# Side-chain swaps in a minibinder against an Aureimonas HPt domain-containing protein

The target was an HPt domain-containing protein from unclassified Aureimonas, possibly one domain of it.

Target sequence: MPRSSSLRIEPIFAPDIPAVASRERPVDLVHLSHQTMGDAALEREVLGLLGRQLNAVSGRLDGAELDERHRVAHALKGACLNVGAFRLARAAEALESHPASIEALRGFETEMRTTALFVADLLRG

Starting binder sequence: MSEVERALERYKRDGYAETWEELQRMVRKVGPAEFLRAADEFAERYDLPGVAGALLSALVRRVRRAQ

Co-folded model of the target and the binder:
Amino acid sequence: MPRSSSLRIEPIFAPDIPAVASRERPVDLVHLSHQTMGDAALEREVLGLLGRQLNAVSGRLDGAELDERHRVAHALKGACLNVGAFRLARAAEALESHPASIEALRGFETEMRTTALFVADLLRG
Amino acid sequence: MSEVERALERYKRDGYAETWEELQRMVRKVGPAEFLRAADEFAERYDLPGVAGALLSALVRRVRRAQ
Repeated sequence: MPRSSSLRIEPIFAPDIPAVASRERPVDLVHLSHQTMGDAALEREVLGLLGRQLNAVSGRLDGAELDERHRVAHALKGACLNVGAFRLARAAEALESHPASIEALRGFETEMRTTALFVADLLRG
Repeated sequence: MSEVERALERYKRDGYAETWEELQRMVRKVGPAEFLRAADEFAERYDLPGVAGALLSALVRRVRRAQ
């Protein structure tokens, strides 16, 4: 029985607009695999780096000046877009655009916490 | 400043997915040898930390092994 083209019912890669389920997670793992060129060790390395960056920021934005909030949001947006943390990237963009907004700050902190827990859970497994 | 040097400077400044994808396209555009020369010179001048640095280092290693 041939195993050629019929085994490709599922796409080898996610479409440019990721599947809804992968975008609903704190990290889109299909996107991450693409950005890390399929290198599993690199995937774990960049996830660890993101997790450490989130931990270093945790709890520090409430008292921060608006310029610091903007800089932190900008830097995290970049890392998140690379890794595939798209929920957190959207929250980072909102805070970057509106650093004085309490709603943007609380949304950003919520997504940071969620993403950090997801990353820690991935790295334990 | 060469085109690949400018792409590396943009990547250092922004670290966004778009600039990362631009760097990957640059390998094909200028060829591996020119890319590696520029990346090695860039690494002599700058230390790029975090996710952005890890991705660039991995790309350099991949390009070098393919030669």

All structures and outcomes below were computed predictions, and none was measured in a laboratory.

## p.Ala17Arg, p.Gln24Asn and p.Ala54Tyr

With these swaps, predicted binding deteriorated sharply versus the starting binder, which remained the working design. The backbone of binder Ala17 had hydrogen-bonded to target Asn82, Gln24 had grazed target Met37, and Ala54 had lain beside target Leu42, Glu45, Val46 and Leu49. The mutant could not be placed reliably, perhaps because large side chains crowded sites that had held alanine.

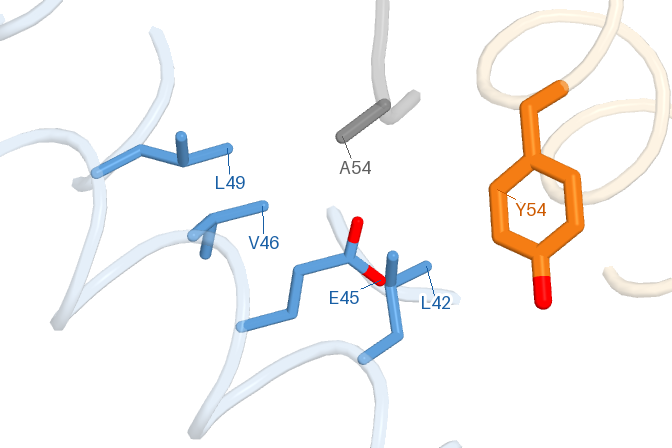
Binder p.Ala54Tyr overlaid on the earlier pose near target Leu42, Glu45, Val46 and Leu49, with the old side chain gray, the new one orange and target residues blue. These views use one predicted model apiece and draw its polar contacts as dashes; a bond that most other predictions lack is treated as absent in the text.

## p.Trp20Thr, p.Val51Met and p.Leu55Glu

The predicted effect of these swaps on binding, judged against the working design, was a large reduction. Binder Trp20 had hydrogen-bonded to the backbone of target Gln35. In binder helix 4, Val51 had rested against target Val46, Ala79 and Val83, and Leu55 against target Thr36, Val46 and Asn82. No dependable pose emerged, and burying a glutamate on this largely nonpolar surface was one plausible cause.

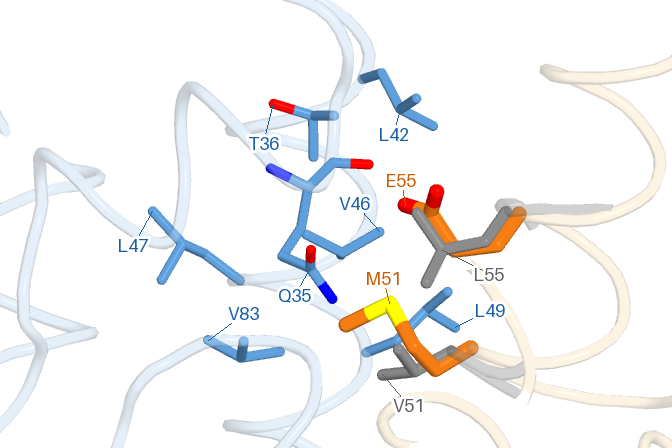
Binder p.Val51Met and p.Leu55Glu overlaid on the earlier pose near target Thr36, Val46 and Val83.

## p.Gly50Val, p.Leu55His and p.Ala58Val

After these swaps, the binder showed a large predicted loss in affinity relative to the working design. Its loop residue Gly50 had brushed target Leu49, and Ala58 had contacted target Leu42. The mutant's placement was uncertain. Polar histidine may have suited the Leu55 site poorly, or the valines may have lacked room.

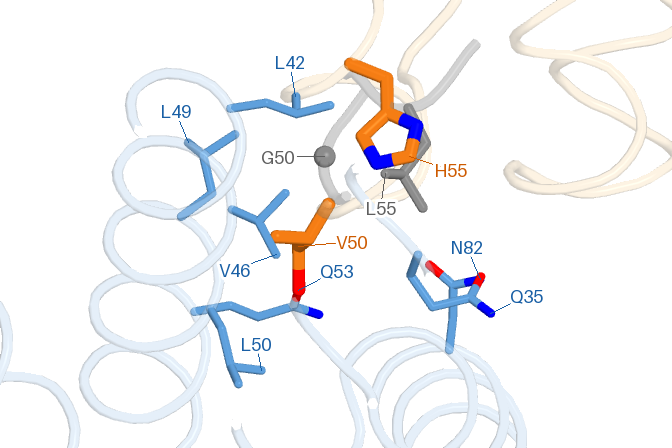
Binder p.Leu55His and p.Gly50Val with target Val46, Leu49 and Asn82.

## p.Trp20Phe, p.Ala38Val and p.Ala58Gly

Predicted binding improved with these swaps, and the mutant became the working design. Binder Phe20 lay against target Gln35, replacing the tryptophan's hydrogen bond with packing. Gly58 only skimmed target Met37 and Leu42, while binder Leu59 gained contact with that methionine. Binder position 38, in helix 3, made no steady target contact before or after. Smaller residues at 20 and 58 may have let the binder settle closer, although no swap was tested alone.

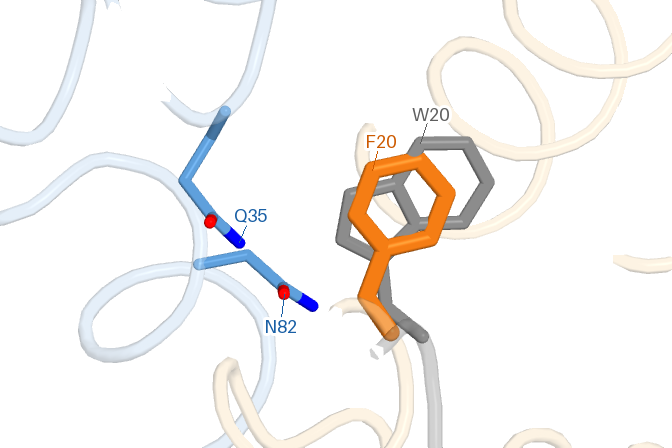
Binder p.Trp20Phe with target Gln35 and Asn82.

## p.Arg13Lys and p.Arg62Glu

The computed effect of this pair on binding was a steep reduction from the working design. Binder Arg13 had barely reached target His74, whereas Arg62 had lain along target Met37 and hydrogen-bonded to its backbone. The mutant had no reliable pose. Glutamate cannot donate a hydrogen bond as arginine does, and it may also have been repelled by nearby target Asp39.

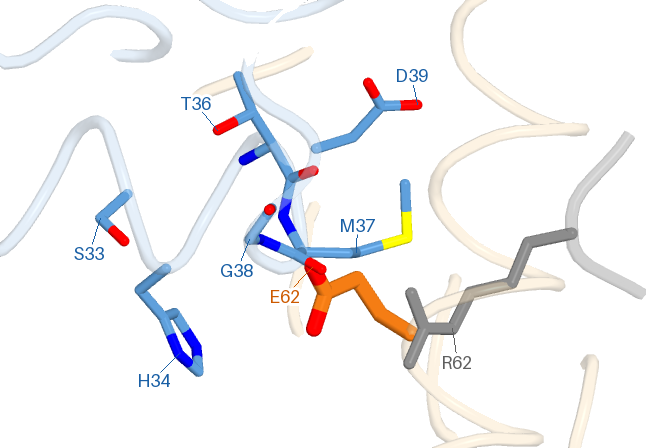
Binder p.Arg62Glu overlaid on the earlier pose near target Met37, Gly38 and Asp39.

## p.Val51Asp and p.Arg61Ala

After these swaps, predicted affinity fell far below that of the working design. Binder Asp51 still met target Val46 and Val83 but lost the valine's contacts with target Leu50 and Ala79. Ala61 gave up the arginine's marginal contact with target Leu42. The likelier cost was stripping water from a carboxylate in a hydrophobic pocket.

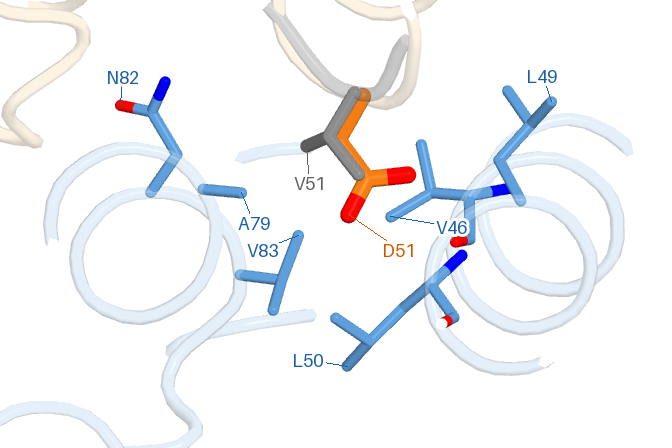
Binder p.Val51Asp with target Val46, Leu50, Ala79 and Val83.

## p.Tyr11His, p.Gly15Asn and p.Gly50Phe

Modelled binding deteriorated greatly versus the working design with these swaps, and the pose became uncertain. Binder Tyr11 had lightly touched target Asn82, to which the backbone of Gly15 was hydrogen-bonded. Both replaced glycines sat in binder loops, where added side chains may have clashed or restricted the turns.

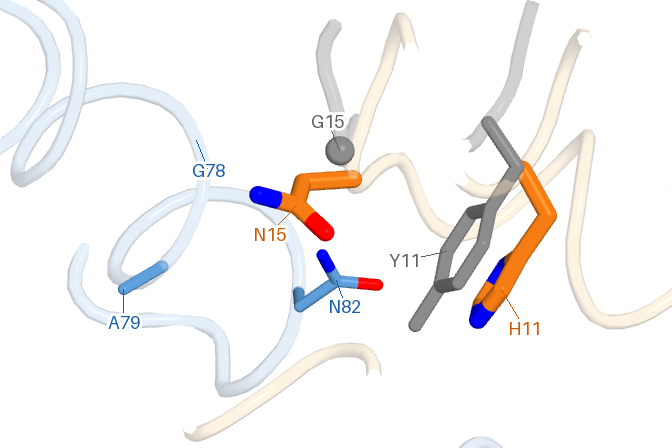
Binder p.Gly15Asn and p.Tyr11His with target Gly78, Ala79 and Asn82.

## p.Tyr16Asp and p.Glu22Asp

The predicted effect of this pair on binding was an improvement, and it was carried into the working design. Binder Asp16 kept the tyrosine's packing against target Gly78 and Leu81 but lost its hydrogen bond and packing with target Lys77. Binder position 22 had no steady target contact in either form. Elsewhere, binder Val51 gained target Leu49, while Ala17 lost its backbone bond to target Asn82. The shorter loop residue may have allowed better seating, but the contacts did not clearly explain the gain.

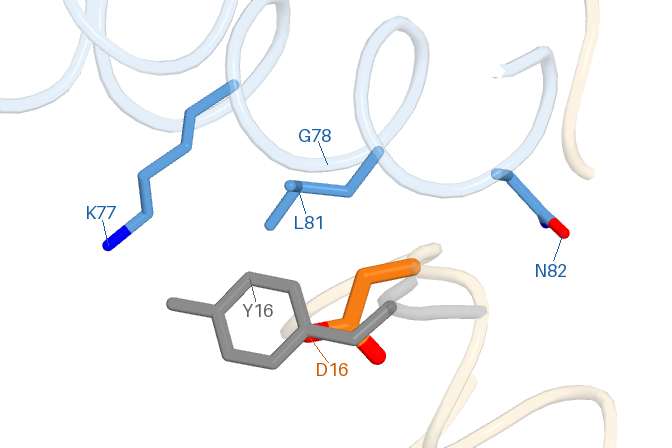
Binder p.Tyr16Asp with target Lys77, Gly78 and Leu81.

## p.Tyr11Pro and p.Ala17Gly

After these swaps, the binder was predicted to lose much affinity relative to the working design, and no trustworthy pose was found. Both original residues had lightly touched target Asn82, with Ala17 also near target His31, Gln35 and Leu81. Proline in binder helix 1 and glycine in helix 2 may have destabilized the helices flanking the Gly15 loop.

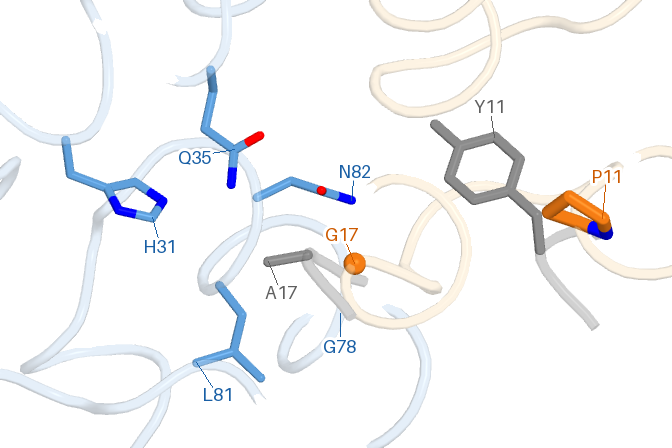
Binder p.Ala17Gly and p.Tyr11Pro with target Gln35, Leu81 and Asn82.

## p.Glu21Met, p.Leu59Ile and p.Arg61Ile

With these swaps, computed binding deteriorated markedly versus the working design. Binder Leu59 had rested on target Met37, Glu21 had grazed target His31, His34 and Gln35, and Arg61 had grazed target Leu42 and Glu45. The mutant could not be positioned with confidence. Isoleucines, which branch close to the backbone, may have fitted helix 4 poorly.

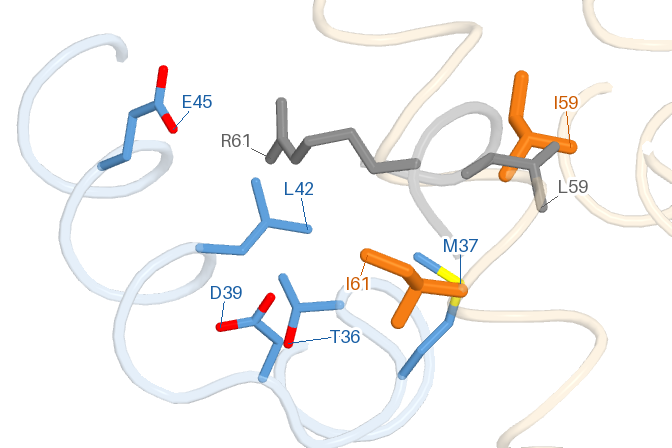
Binder p.Arg61Ile and p.Leu59Ile overlaid on the earlier pose near target Met37, Leu42 and Glu45.

## p.Asp14His and p.Gly15Ser

Judged against the working design, the expected effect of this pair on binding was a large reduction. Binder Ser15 kept the backbone bond to target Asn82, but His14 lost the aspartate's hydrogen bond to target His74. Binder Arg13 also lost its backbone bond to that histidine, Asp16 left target Gly78, and Val51 left target Leu49. The spread of losses suggested that the end of helix 1 and its loop helped orient the whole binder.

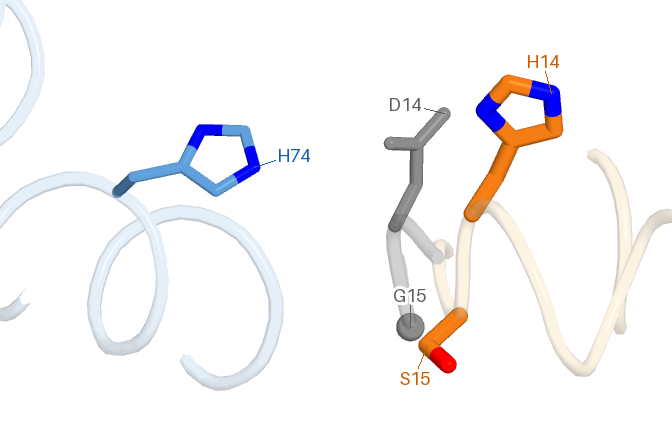
Binder p.Gly15Ser and p.Asp14His with target His74.

## p.Asp16Leu, p.Phe20Met and p.Ala54Pro

After these swaps, modelled affinity dropped far below that of the working design. Binder Leu16 retained target Leu81 but not Gly78, Met20 still met target Gln35, and Pro54 contacted target Leu49 where alanine had contacted Glu45. The backbone bond from binder Arg13 to target His74 disappeared. Proline, which lacks an amide hydrogen, may have distorted helix 4.

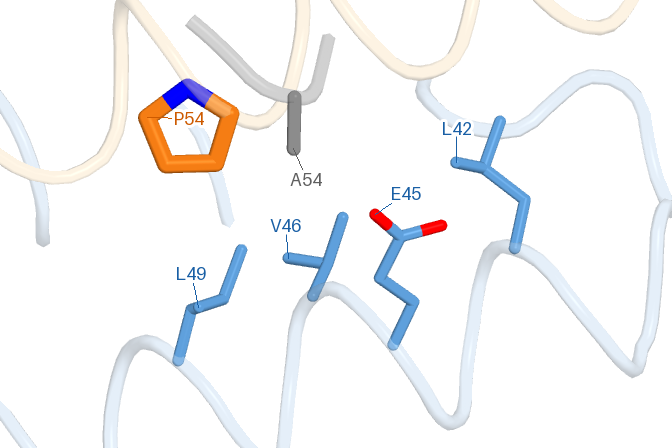
Binder p.Ala54Pro with target Glu45, Val46 and Leu49.

## p.Glu21Leu and p.Leu55Arg

Predicted binding deteriorated severely versus the working design with this pair, leaving no credible pose. Binder Glu21 had been peripheral, whereas Leu55 had nestled among target Thr36, Val46 and Asn82. The result resembled those with glutamate and histidine at 55, suggesting a need for a nonpolar side chain there.

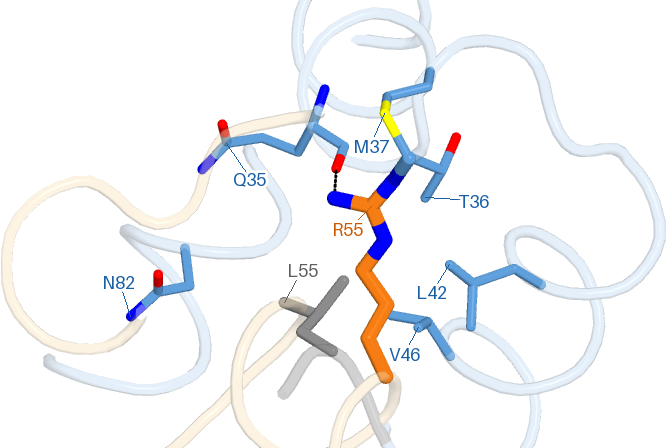
Binder p.Leu55Arg with target Thr36, Val46 and Asn82.

## p.Gly15Asn, p.Glu21Ala and p.Arg62Leu

The modelled effect of these swaps on binding, compared with the working design, was a large reduction, and the pose was unresolved. Leucine at binder position 62 could not reproduce arginine's hydrogen bond to the target Met37 backbone, and Asn15 may have strained the loop facing target Asn82. Either seemed a likelier cause than trimming the marginal Glu21.

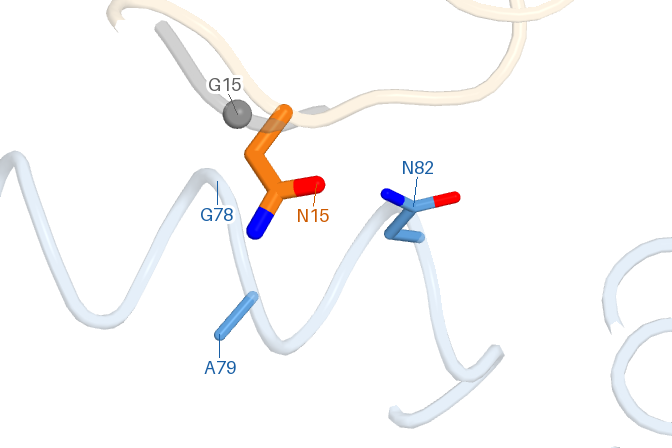
Binder p.Gly15Asn overlaid on the earlier pose near target Gly78, Ala79 and Asn82.

## p.Tyr11Arg, p.Asp14Ser and p.Ala54Ser

After these swaps, the binder showed a heavy computed loss in affinity relative to the working design and could not be placed reliably. Its Tyr11 had bordered target Asn82, and Ala54 had rested against target Glu45. Ser14, shorter than aspartate and uncharged, may have failed to hold target His74.

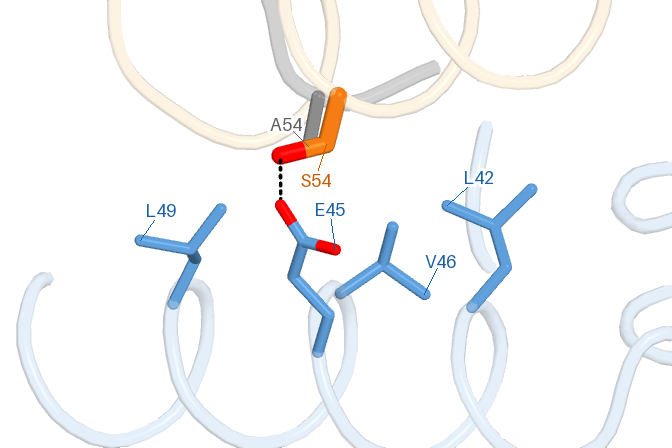
Binder p.Ala54Ser with target Leu42, Glu45, Val46 and Leu49.

## p.Tyr11Leu and p.Gly15Ile

With this pair, expected binding deteriorated sharply versus the working design, and the pose was indeterminate. Both binder positions had faced target Asn82. Like asparagine and serine, isoleucine at 15 accompanied a large loss, consistent with a loop that needed glycine's small size or flexibility.

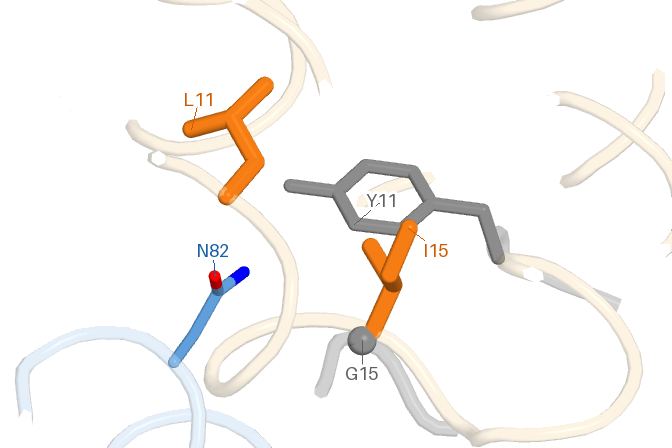
Binder p.Gly15Ile and p.Tyr11Leu overlaid on the earlier pose near target Asn82.

## p.Val51Ile and p.Leu59Tyr

The predicted effect of these swaps on binding was a large reduction from the working design. Binder Ile51 kept target Val46, Leu50 and Val83 but lost Leu49 and Ala79, while Tyr59 still lay on target Met37. Binder Arg13 lost its bond to target His74, and Asp16 withdrew from target Gly78 and Leu81. Extra bulk at either site may have tilted the binder away.

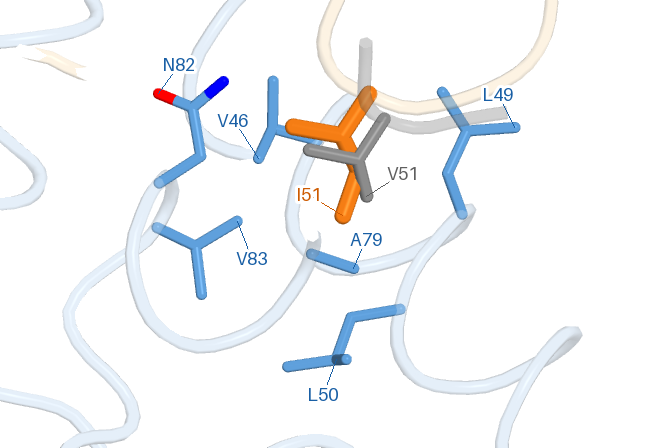
Binder p.Val51Ile with target Val46, Leu49, Leu50, Ala79 and Val83.

## p.Glu21Ala, p.Tyr46His and p.Asp47Pro

After these swaps, the binder showed a predicted gain in affinity over the working design, and all were retained. Binder Ala21 shed the glutamate's faint contacts with target His31, His34 and Gln35, and Phe20 no longer packed against that glutamine. Binder loop positions 46 and 47 made no steady target contact before or after. The contacts did not explain the gain, although proline might have stiffened the loop preceding helix 4.

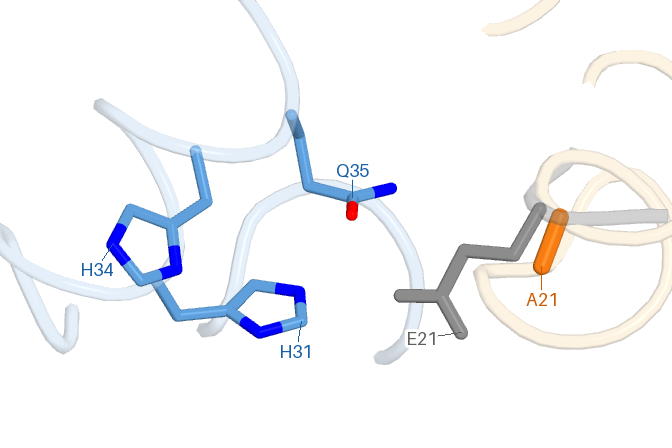
Binder p.Glu21Ala with target His31, His34 and Gln35.

## The resulting design and the target's preferences

This last mutant was the best overall, with a confidently modelled interface and far better predicted binding than the starting binder. It carried p.Tyr16Asp, p.Trp20Phe, p.Glu21Ala, p.Glu22Asp, p.Ala38Val, p.Tyr46His, p.Asp47Pro and p.Ala58Gly.

Final binder sequence: MSEVERALERYKRDGDAETFADLQRMVRKVGPAEFLRVADEFAERHPLPGVAGALLSGLVRRVRRAQ

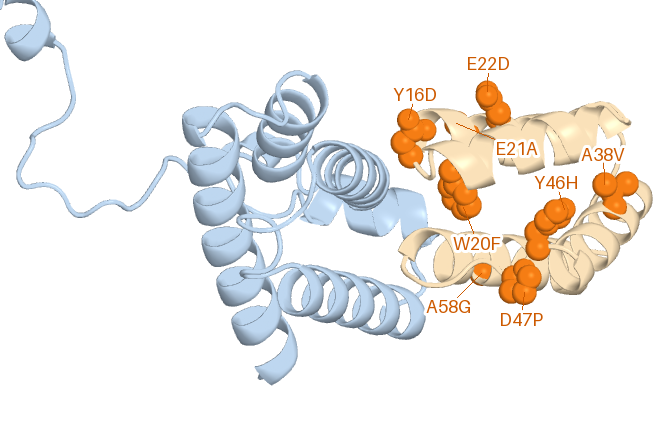
The final complex, with the target pale blue, the binder pale orange and side chains differing from the start shown as orange spheres.

The predictions favored compact nonpolar residues on binder helix 4: Val51 against target Val46, Leu49, Leu50, Ala79 and Val83, Leu55 against target Thr36, Val46 and Asn82, and Ala54 against target Glu45. Further along, they favored binder Arg62, which both packed against target Met37 and bonded to its backbone.

Around the end of helix 1, they favored hydrogen bonds from binder Asp14 and the Arg13 backbone to target His74, and from binder Tyr11 and the Gly15 backbone to target Asn82. A short Asp16 suited target Gly78 and Leu81.

Because swaps were always combined, preferences at single positions remained inferences. The predictions argued against polar or charged residues at binder positions 51 and 55, added bulk at 51, any side chain at 15, proline at 11 or 54, and loss of Asp14 or Arg62. Gains came from mutants that kept these anchors while trimming neighboring side chains and altering positions away from the target.